User: The target is a bacterial four helix bundle protein, and the binder is an antibody Fv. How does the starting design sit?

Target: MMASVSSYRDLKVWQLGVKLSLAVYEATRAFPAEERFGLTSQLRRCAVSVPSNIAEGNARESTKDYLRHLSIASGSLAEMETQLIIASQLGFMSPAAVEKLQSMCDEESRMLRSLQQALRKKVDI

Starting design: VH: QVQLQQWGAGLLKPSETLSLTCAVYGGSLSGHAWSWIRQPPGKGLEWIGEILPDGTTHYNPSLKSRVTMSVDTSKNQFSLKVSSVTAADTAVYFCARNYGYAAGMAVWGKGTTVTVSS VL: QSVLTQPPSASGTPGQRVSISCSGSSSNIGRASVWWYQQLPGTAPKLLIFFNNKRPSGVPDRFSGSKSGTSASLAISGLRSEDEADYYCAAFDSSRRAVVFGTGTKVTVL

The predicted pose of the binder on its target:
Amino acid sequence: MMASVSSYRDLKVWQLGVKLSLAVYEATRAFPAEERFGLTSQLRRCAVSVPSNIAEGNARESTKDYLRHLSIASGSLAEMETQLIIASQLGFMSPAAVEKLQSMCDEESRMLRSLQQALRKKVDI
Amino acid sequence: QVQLQQWGAGLLKPSETLSLTCAVYGGSLSGHAWSWIRQPPGKGLEWIGEILPDGTTHYNPSLKSRVTMSVDTSKNQFSLKVSSVTAADTAVYFCARNYGYAAGMAVWGKGTTVTVSS
Amino acid sequence: QSVLTQPPSASGTPGQRVSISCSGSSSNIGRASVWWYQQLPGTAPKLLIFFNNKRPSGVPDRFSGSKSGTSASLAISGLRSEDEADYYCAAFDSSRRAVVFGTGTKVTVL
């Protein structure tokens, strides 16, 4: 069962990445119009990159390619966390929305690290 | 047009728990943060904190140890509790809808006067 | 304690211009947008200015806001008797991780 069975959809790290992306779209809806092609666009791009790279890496045949895409996902997550701090300090988001998104980013980071560690054991064999 | 109606016990004794409820009419809790703000007599505004429809909270750290907020999505309501009240908690308490900014309280309830007696 | 300082009062005659200052710091006004609220006697606050200088629909253009460095200002031109109210600035403070309000300014129309 190739391609028609998407095993990445069963991954909790991917499911949380999608949920995080949707939450970023919701939280950025009210950003100032002048940010449409600035911070709004950048946050949304970083957010969707996380689950996208998890899915692409999972679909690859090579564990090393999978790890490379997970590294890209981790980089996008760090970029998103930085931009959430900026949005928070600019007052663009309600404090509760910042709390929610930061908590989701922390959980996603832990899941990504755990998956990468498990896959690195396979490569070392 | 979104409107907020709020209620709760207005007279408390020291050490009791303040409990206020705010009902949302003409709109949904979804998609917004919901705030509580208070104003002691003759004084300015103090932000207490806010809650999301999923229960995520952020409290003013100056009050965090005594504050609890909750939502009831089935009733379209959110609530504030302040434990161990003293005379310093005497104030008019407002609920508000936040449009997604830190200070974005654009729709306010009419306020509930809470007095903590001796 | 409030971290945003406003003069306790300001006054003017009808038709005059009144300005209200709001002094903060790098952790609030120096980074975050400034909001202004009008509170008429016996009522809840009403959003007057958002994002430093923008007016919600229904707020007259005689209300204007500005921000420079760690300070902000609200100006009321063409002062009217219905402008007699308390005015509060507000901003997110990143060091306190809270919204902070100014000390409030009572505007009196003479």

Expert: The structures here are computed, so every effect on binding is a prediction, not a measurement. Numbering runs sequentially along each chain, without an antibody scheme.

The antibody covers the target's Gly91 to Ser94 loop, its flanking helices and a patch around Ala30. Heavy-chain CDR-H3 forms backbone hydrogen bonds with the loop, while CDR-H2 lies along target Pro95 to Lys100. The light chain meets target Ser88 to Leu90 and reaches Pro32.

User: What does heavy-chain A33L+A102H do?

Expert: Predicted affinity falls sharply. Heavy-chain Ala33 only grazes target Ser94, while Ala102 hydrogen-bonds through its backbone to target Gly91 and Met93. Larger side chains may crowd this close approach, but the variant has no reliable pose to show it.

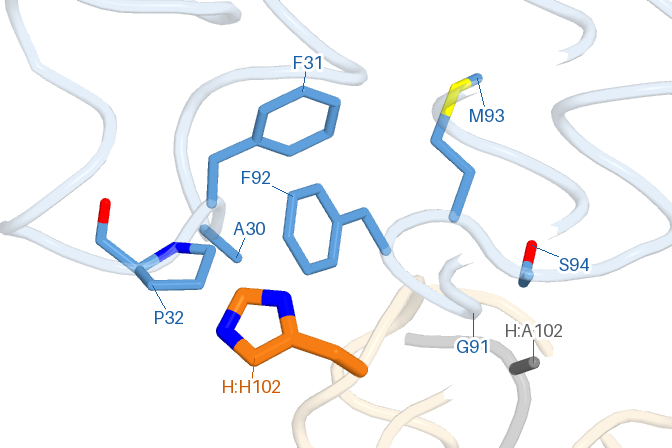
Heavy-chain A102H, with the old side chain gray, the new one orange, and target residues including Gly91 and Met93 blue. Each close-up shows one of several predicted models, with close polar atoms joined by dashes; the discussion ignores those that don't recur across predictions.

User: And light-chain S33V+F51H+K54M?

Expert: Predicted affinity rises, making this the parent, the design that further mutations build on. Val33 keeps serine's backbone bond to target Leu90 and adds a nonpolar contact with target Phe92. His51 stays against target Pro32 but leaves Phe92, and Met54 gives up the salt bridge to target Glu34. The valine contact may outweigh those losses, though no mutation is isolated.

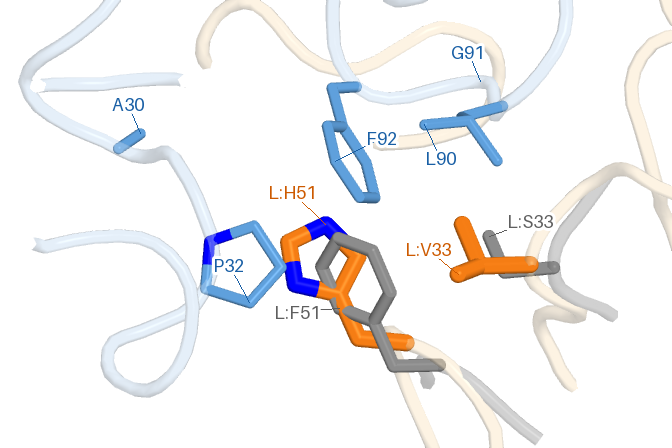
Light-chain F51H and S33V beside target Pro32, Leu90 and Phe92.

User: What about light-chain R31V+V33N?

Expert: Predicted affinity falls, so the parent stays. Val31 touches target Gln89 and Leu90 but lacks arginine's hydrogen bond to Gln89. Polar Asn33 retains the backbone bond to Leu90 and loses target Phe92. Either loss could contribute.

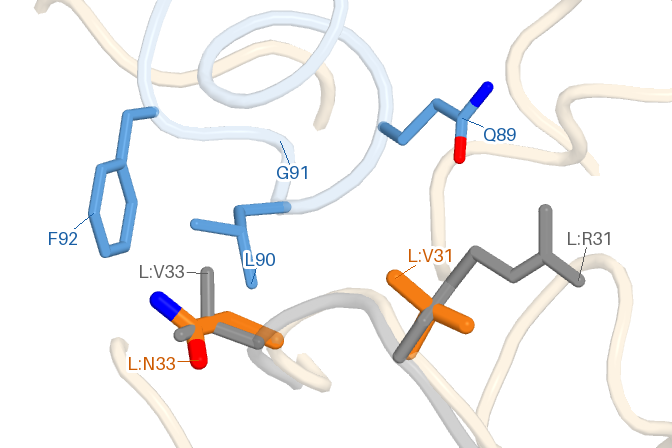
Light-chain V33N and R31V near target Gln89 to Phe92.

User: How does light-chain F92V fare?

Expert: It brings a large fall in predicted affinity. The parent's ring rests against target Ser88 and Pro95. Valine is hydrophobic too, but probably too short to fill that space; its placement is uncertain.

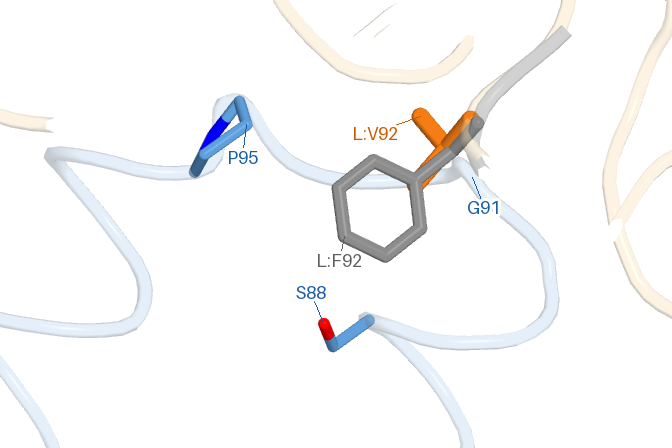
Light-chain F92V with target Ser88, Gly91 and Pro95.

User: What happens with heavy-chain L52E?

Expert: Predicted affinity falls steeply. Leucine lies against target Ala96 and Lys100. Glutamate might seem a partner for the lysine, but no dependable pose emerges, perhaps because a charge is costly on this nonpolar contact surface.

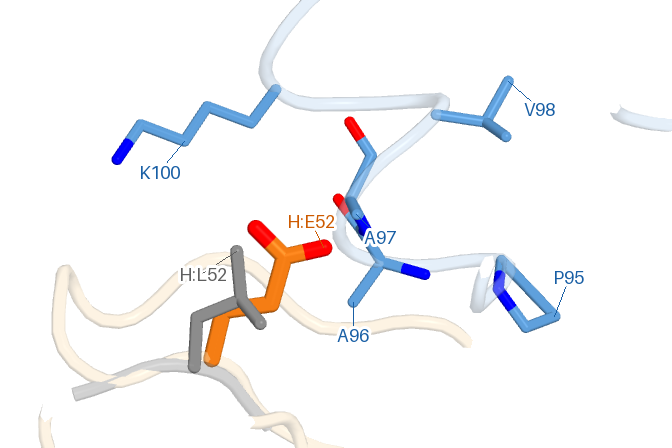
Heavy-chain L52E near target Ala96 and Lys100.

User: And heavy-chain Y101R with light-chain R31G+H51I?

Expert: Predicted affinity falls far below the parent's. These mutations replace Tyr101 against target Ala30, His51 against target Pro32, and Arg31 with its hydrogen bond to target Gln89. The new contacts are unresolved, so blame cannot be divided.

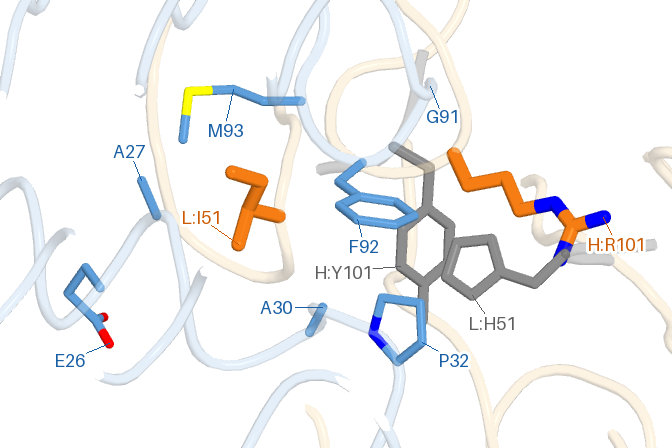
Heavy-chain Y101R and light-chain H51I around target Ala30 and Pro32.

User: What does heavy-chain Y99F change?

Expert: Predicted affinity holds about level, and the parent keeps tyrosine. Either ring merely brushes target Ala30, suggesting that the hydroxyl contributes little.

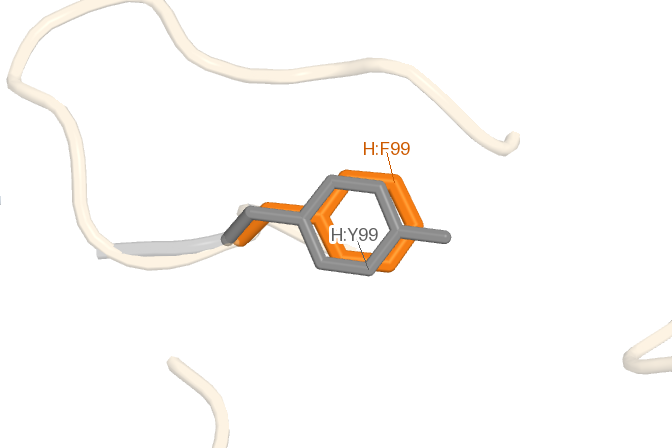
Heavy-chain Y99F, with no target residue close enough to draw.

User: How about heavy-chain E50M+A102Y?

Expert: Predicted affinity falls heavily. Glu50 hydrogen-bonds to target Ser94 and the backbone of Ala96, a role methionine is poorly equipped for. Tyrosine may also crowd the loop where Ala102 meets target Gly91, though the variant cannot be placed with confidence.

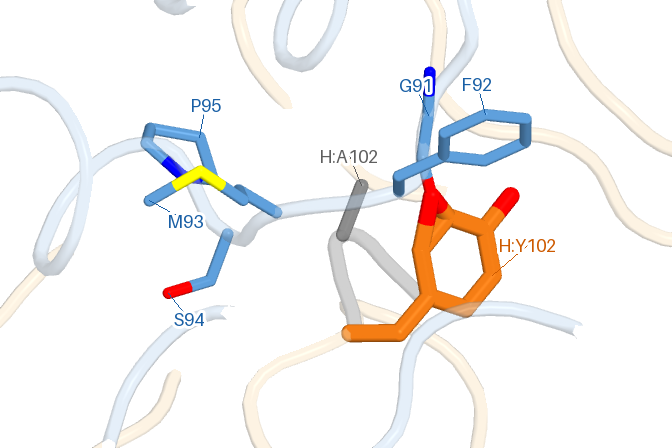
Heavy-chain A102Y beside target Gly91 to Pro95.

User: And heavy-chain E50W+Y101L?

Expert: There is a steep fall in predicted affinity. Tryptophan puts bulk where the carboxylate bonds to target Ser94 and Ala96, and leucine replaces the ring touching target Ala30. Without a trustworthy pose, the lost polar bonds are only a plausible cause.

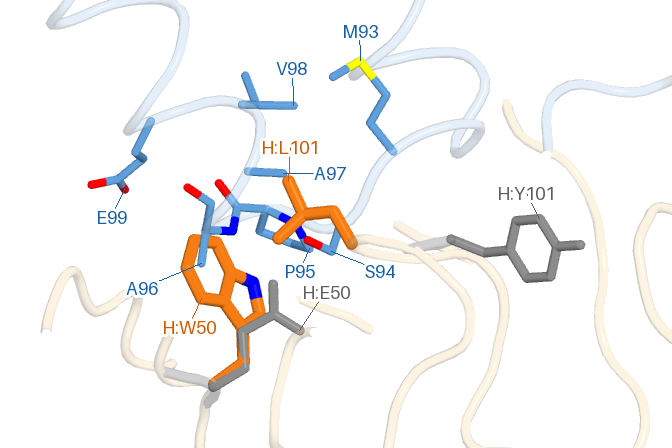
Heavy-chain Y101L and E50W with target Met93 to Glu99.

User: What comes of heavy-chain E50F+G100Q+Y101W?

Expert: Predicted affinity again falls a long way. Phenylalanine cannot make Glu50's hydrogen bonds, and tryptophan enlarges the ring beside target Ala30. Gly100 bonds backbone to backbone with target Ser94, and a side chain there might distort CDR-H3. The resulting arrangement is unclear.

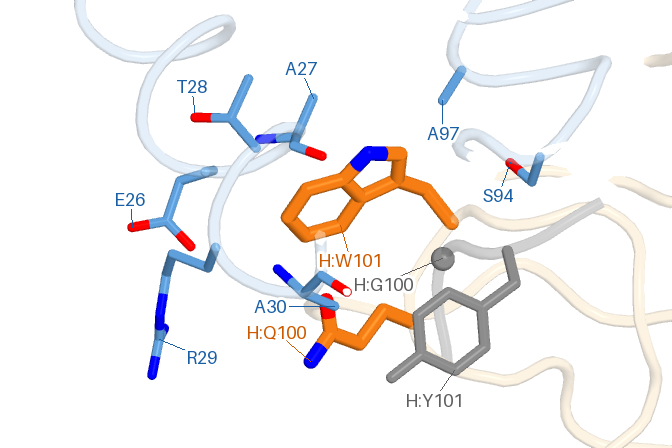
Heavy-chain Y101W and G100Q near target Glu26 to Ala30 and Ser94.

User: And heavy-chain E50F+A102F?

Expert: Predicted affinity falls sharply. Rings replace both the carboxylate at target Ser94 and the methyl group at target Gly91, leaving no convincing pose. Every trial replacing Glu50 fares badly, which suggests it matters, but each includes other mutations.

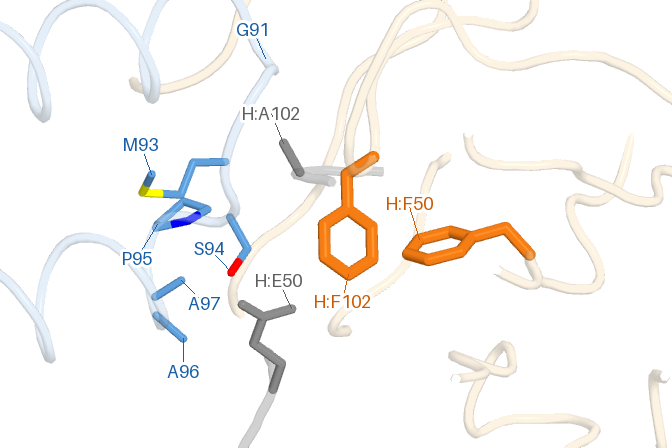
Heavy-chain A102F and E50F beside target Gly91, Ser94 and Ala96.

User: What does heavy-chain L52F do?

Expert: The fall in predicted affinity is large. The pose is uncertain, but since phenylalanine is also nonpolar, the site beside target Ala96 and Lys100 seems to need leucine's size and shape as well as its hydrophobicity.

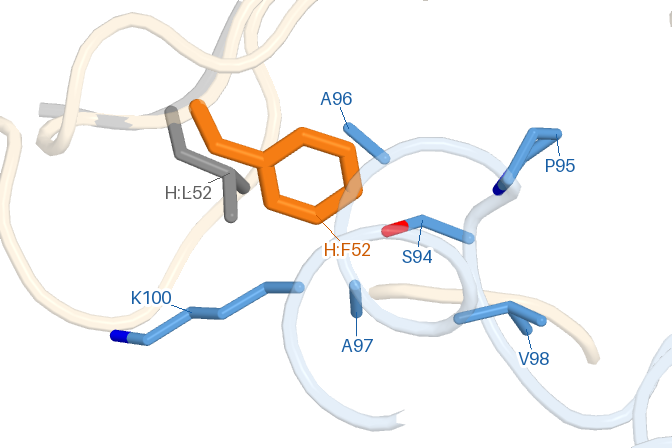
Heavy-chain L52F with target Ala96, Ala97 and Lys100.

User: How about light-chain F92N?

Expert: Predicted affinity falls greatly, and no clear binding mode remains. Asparagine, like valine, lacks the broad ring that meets target Ser88 and Pro95, so lost contact surface could explain both trials.

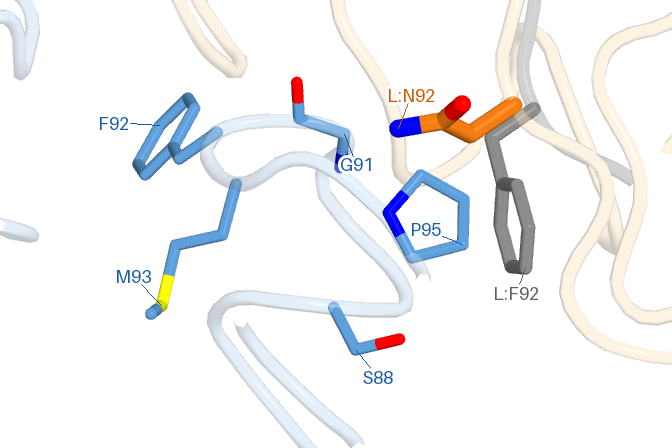
Light-chain F92N near target Ser88 and Pro95.

User: And heavy-chain H58Y+Y101M?

Expert: Predicted affinity rises strongly, and this becomes the parent. Tyr58 keeps histidine's contacts with target Pro95 and Ala96 but drops the hydrogen bond to Glu99. Where Tyr101 touches target Ala30, flexible Met101 settles against target Glu26 and Ala27, and its backbone bonds to Ser94.

The neighbours adjust too. Heavy-chain Gly31 gains a backbone hydrogen bond to target Glu26, while heavy-chain Gly100 and Ala102 lose their bonds to target Ser94 and Gly91, respectively. A better-seated CDR-H3 may explain the gain, but neither mutation can be credited alone.

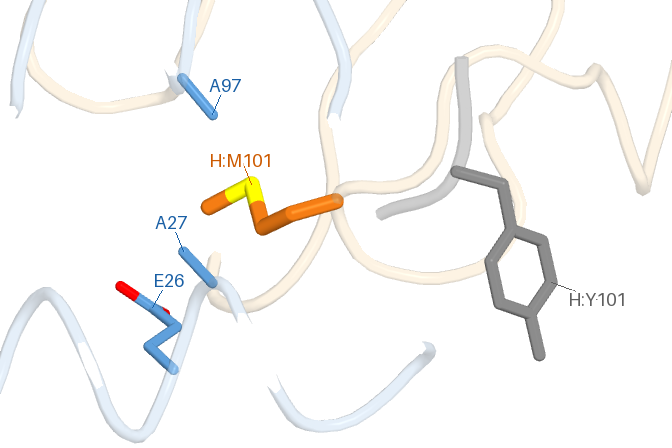
Heavy-chain Y101M with target Glu26, Ala27 and Ala97.

User: What about heavy-chain L52W+Y99V+A102N?

Expert: Predicted affinity falls far below the new parent's. Trp52 keeps target Lys100 but loses Ala96, and Val99 hardly reaches target Ala30, which Tyr99 now contacts. Asn102, like the parent's alanine, only skims the loop. Heavy-chain Gly31 also loses its bond to target Glu26, and a new contact between light-chain Val33 and target Gly91 apparently cannot compensate.

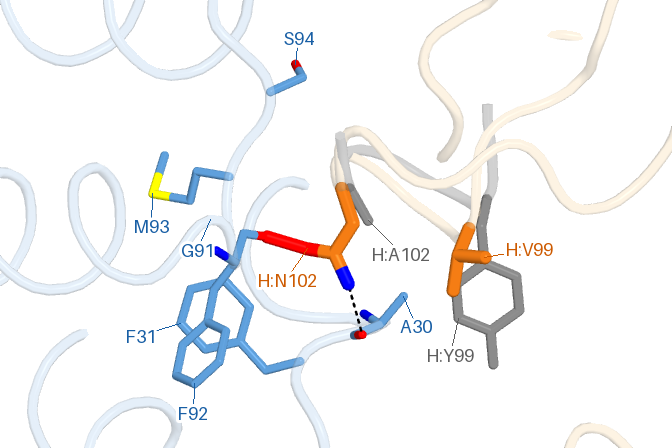
Heavy-chain A102N and Y99V near target Ala30 and Gly91 to Ser94.

User: How does heavy-chain L52Y fare?

Expert: Predicted affinity falls steeply, with no credible pose. As with phenylalanine, a rigid ring probably fits poorly where leucine meets target Ala96 and Lys100.

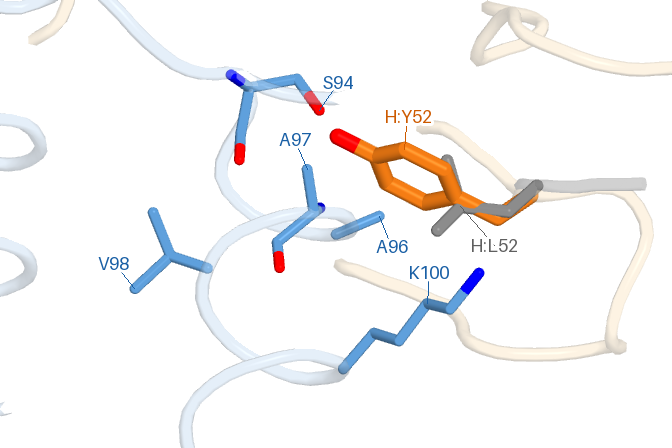
Heavy-chain L52Y beside target Ala96 and Lys100.

User: And heavy-chain A103P?

Expert: Predicted affinity rises, and the mutation is kept. Alanine makes only glancing contact with the loop, whereas proline nestles against target Gly91, Met93 and Ser94. Heavy-chain Glu50 also picks up contact with target Pro95. Proline plausibly fills a gap and stiffens CDR-H3.

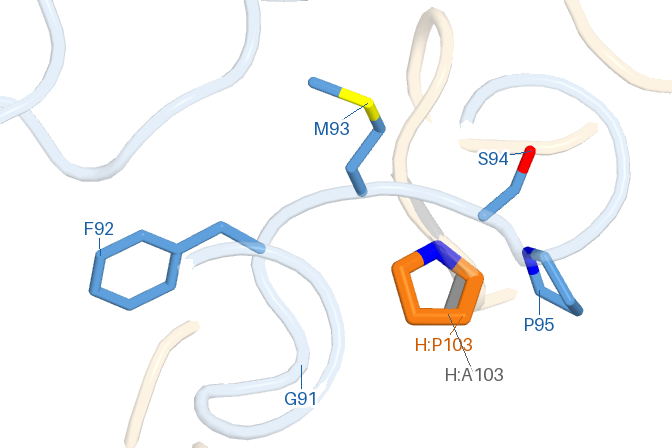
Heavy-chain A103P with target Gly91 to Pro95.

User: Which design ranks highest, and what does this target want?

Expert: The best carries heavy-chain H58Y+Y101M+A103P and light-chain S33V+F51H+K54M, with predicted affinity far above the start.

Final design: VH: QVQLQQWGAGLLKPSETLSLTCAVYGGSLSGHAWSWIRQPPGKGLEWIGEILPDGTTYYNPSLKSRVTMSVDTSKNQFSLKVSSVTAADTAVYFCARNYGMAPGMAVWGKGTTVTVSS VL: QSVLTQPPSASGTPGQRVSISCSGSSSNIGRAVVWWYQQLPGTAPKLLIFHNNMRPSGVPDRFSGSKSGTSASLAISGLRSEDEADYYCAAFDSSRRAVVFGTGTKVTVL

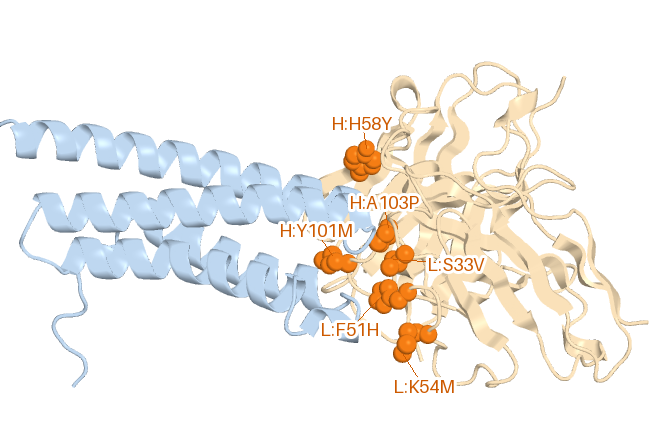
The whole final complex, with the target pale blue, the binder pale orange and side chains that differ from the start as orange spheres.

The predictions favor a close nonpolar fit around target Gly91 to Ala96, anchored by hydrogen bonds. On the heavy chain, that means Glu50 bonding to target Ser94 and Ala96, aliphatic Leu52 against Ala96, and Asp54 pairing with target Lys100. Heavy-chain Trp47 and Tyr58 join light-chain Phe92 in surrounding target Pro95 with aromatic rings.

In CDR-H3, they favor flexible Met101 reaching target Glu26 and Ala27, and compact Pro103 against the loop. On the light chain, Arg31 bonds to target Gln89, Val33 touches target Phe92, and His51 meets target Pro32 and bonds to the Ala30 backbone.

The clearest things to avoid are a ring or negative charge at heavy-chain 52 and a small side chain at light-chain 92. Hydrophobic replacements for heavy-chain Glu50 and larger residues at heavy-chain 102 also look unfavorable, though that evidence comes only from combined mutations.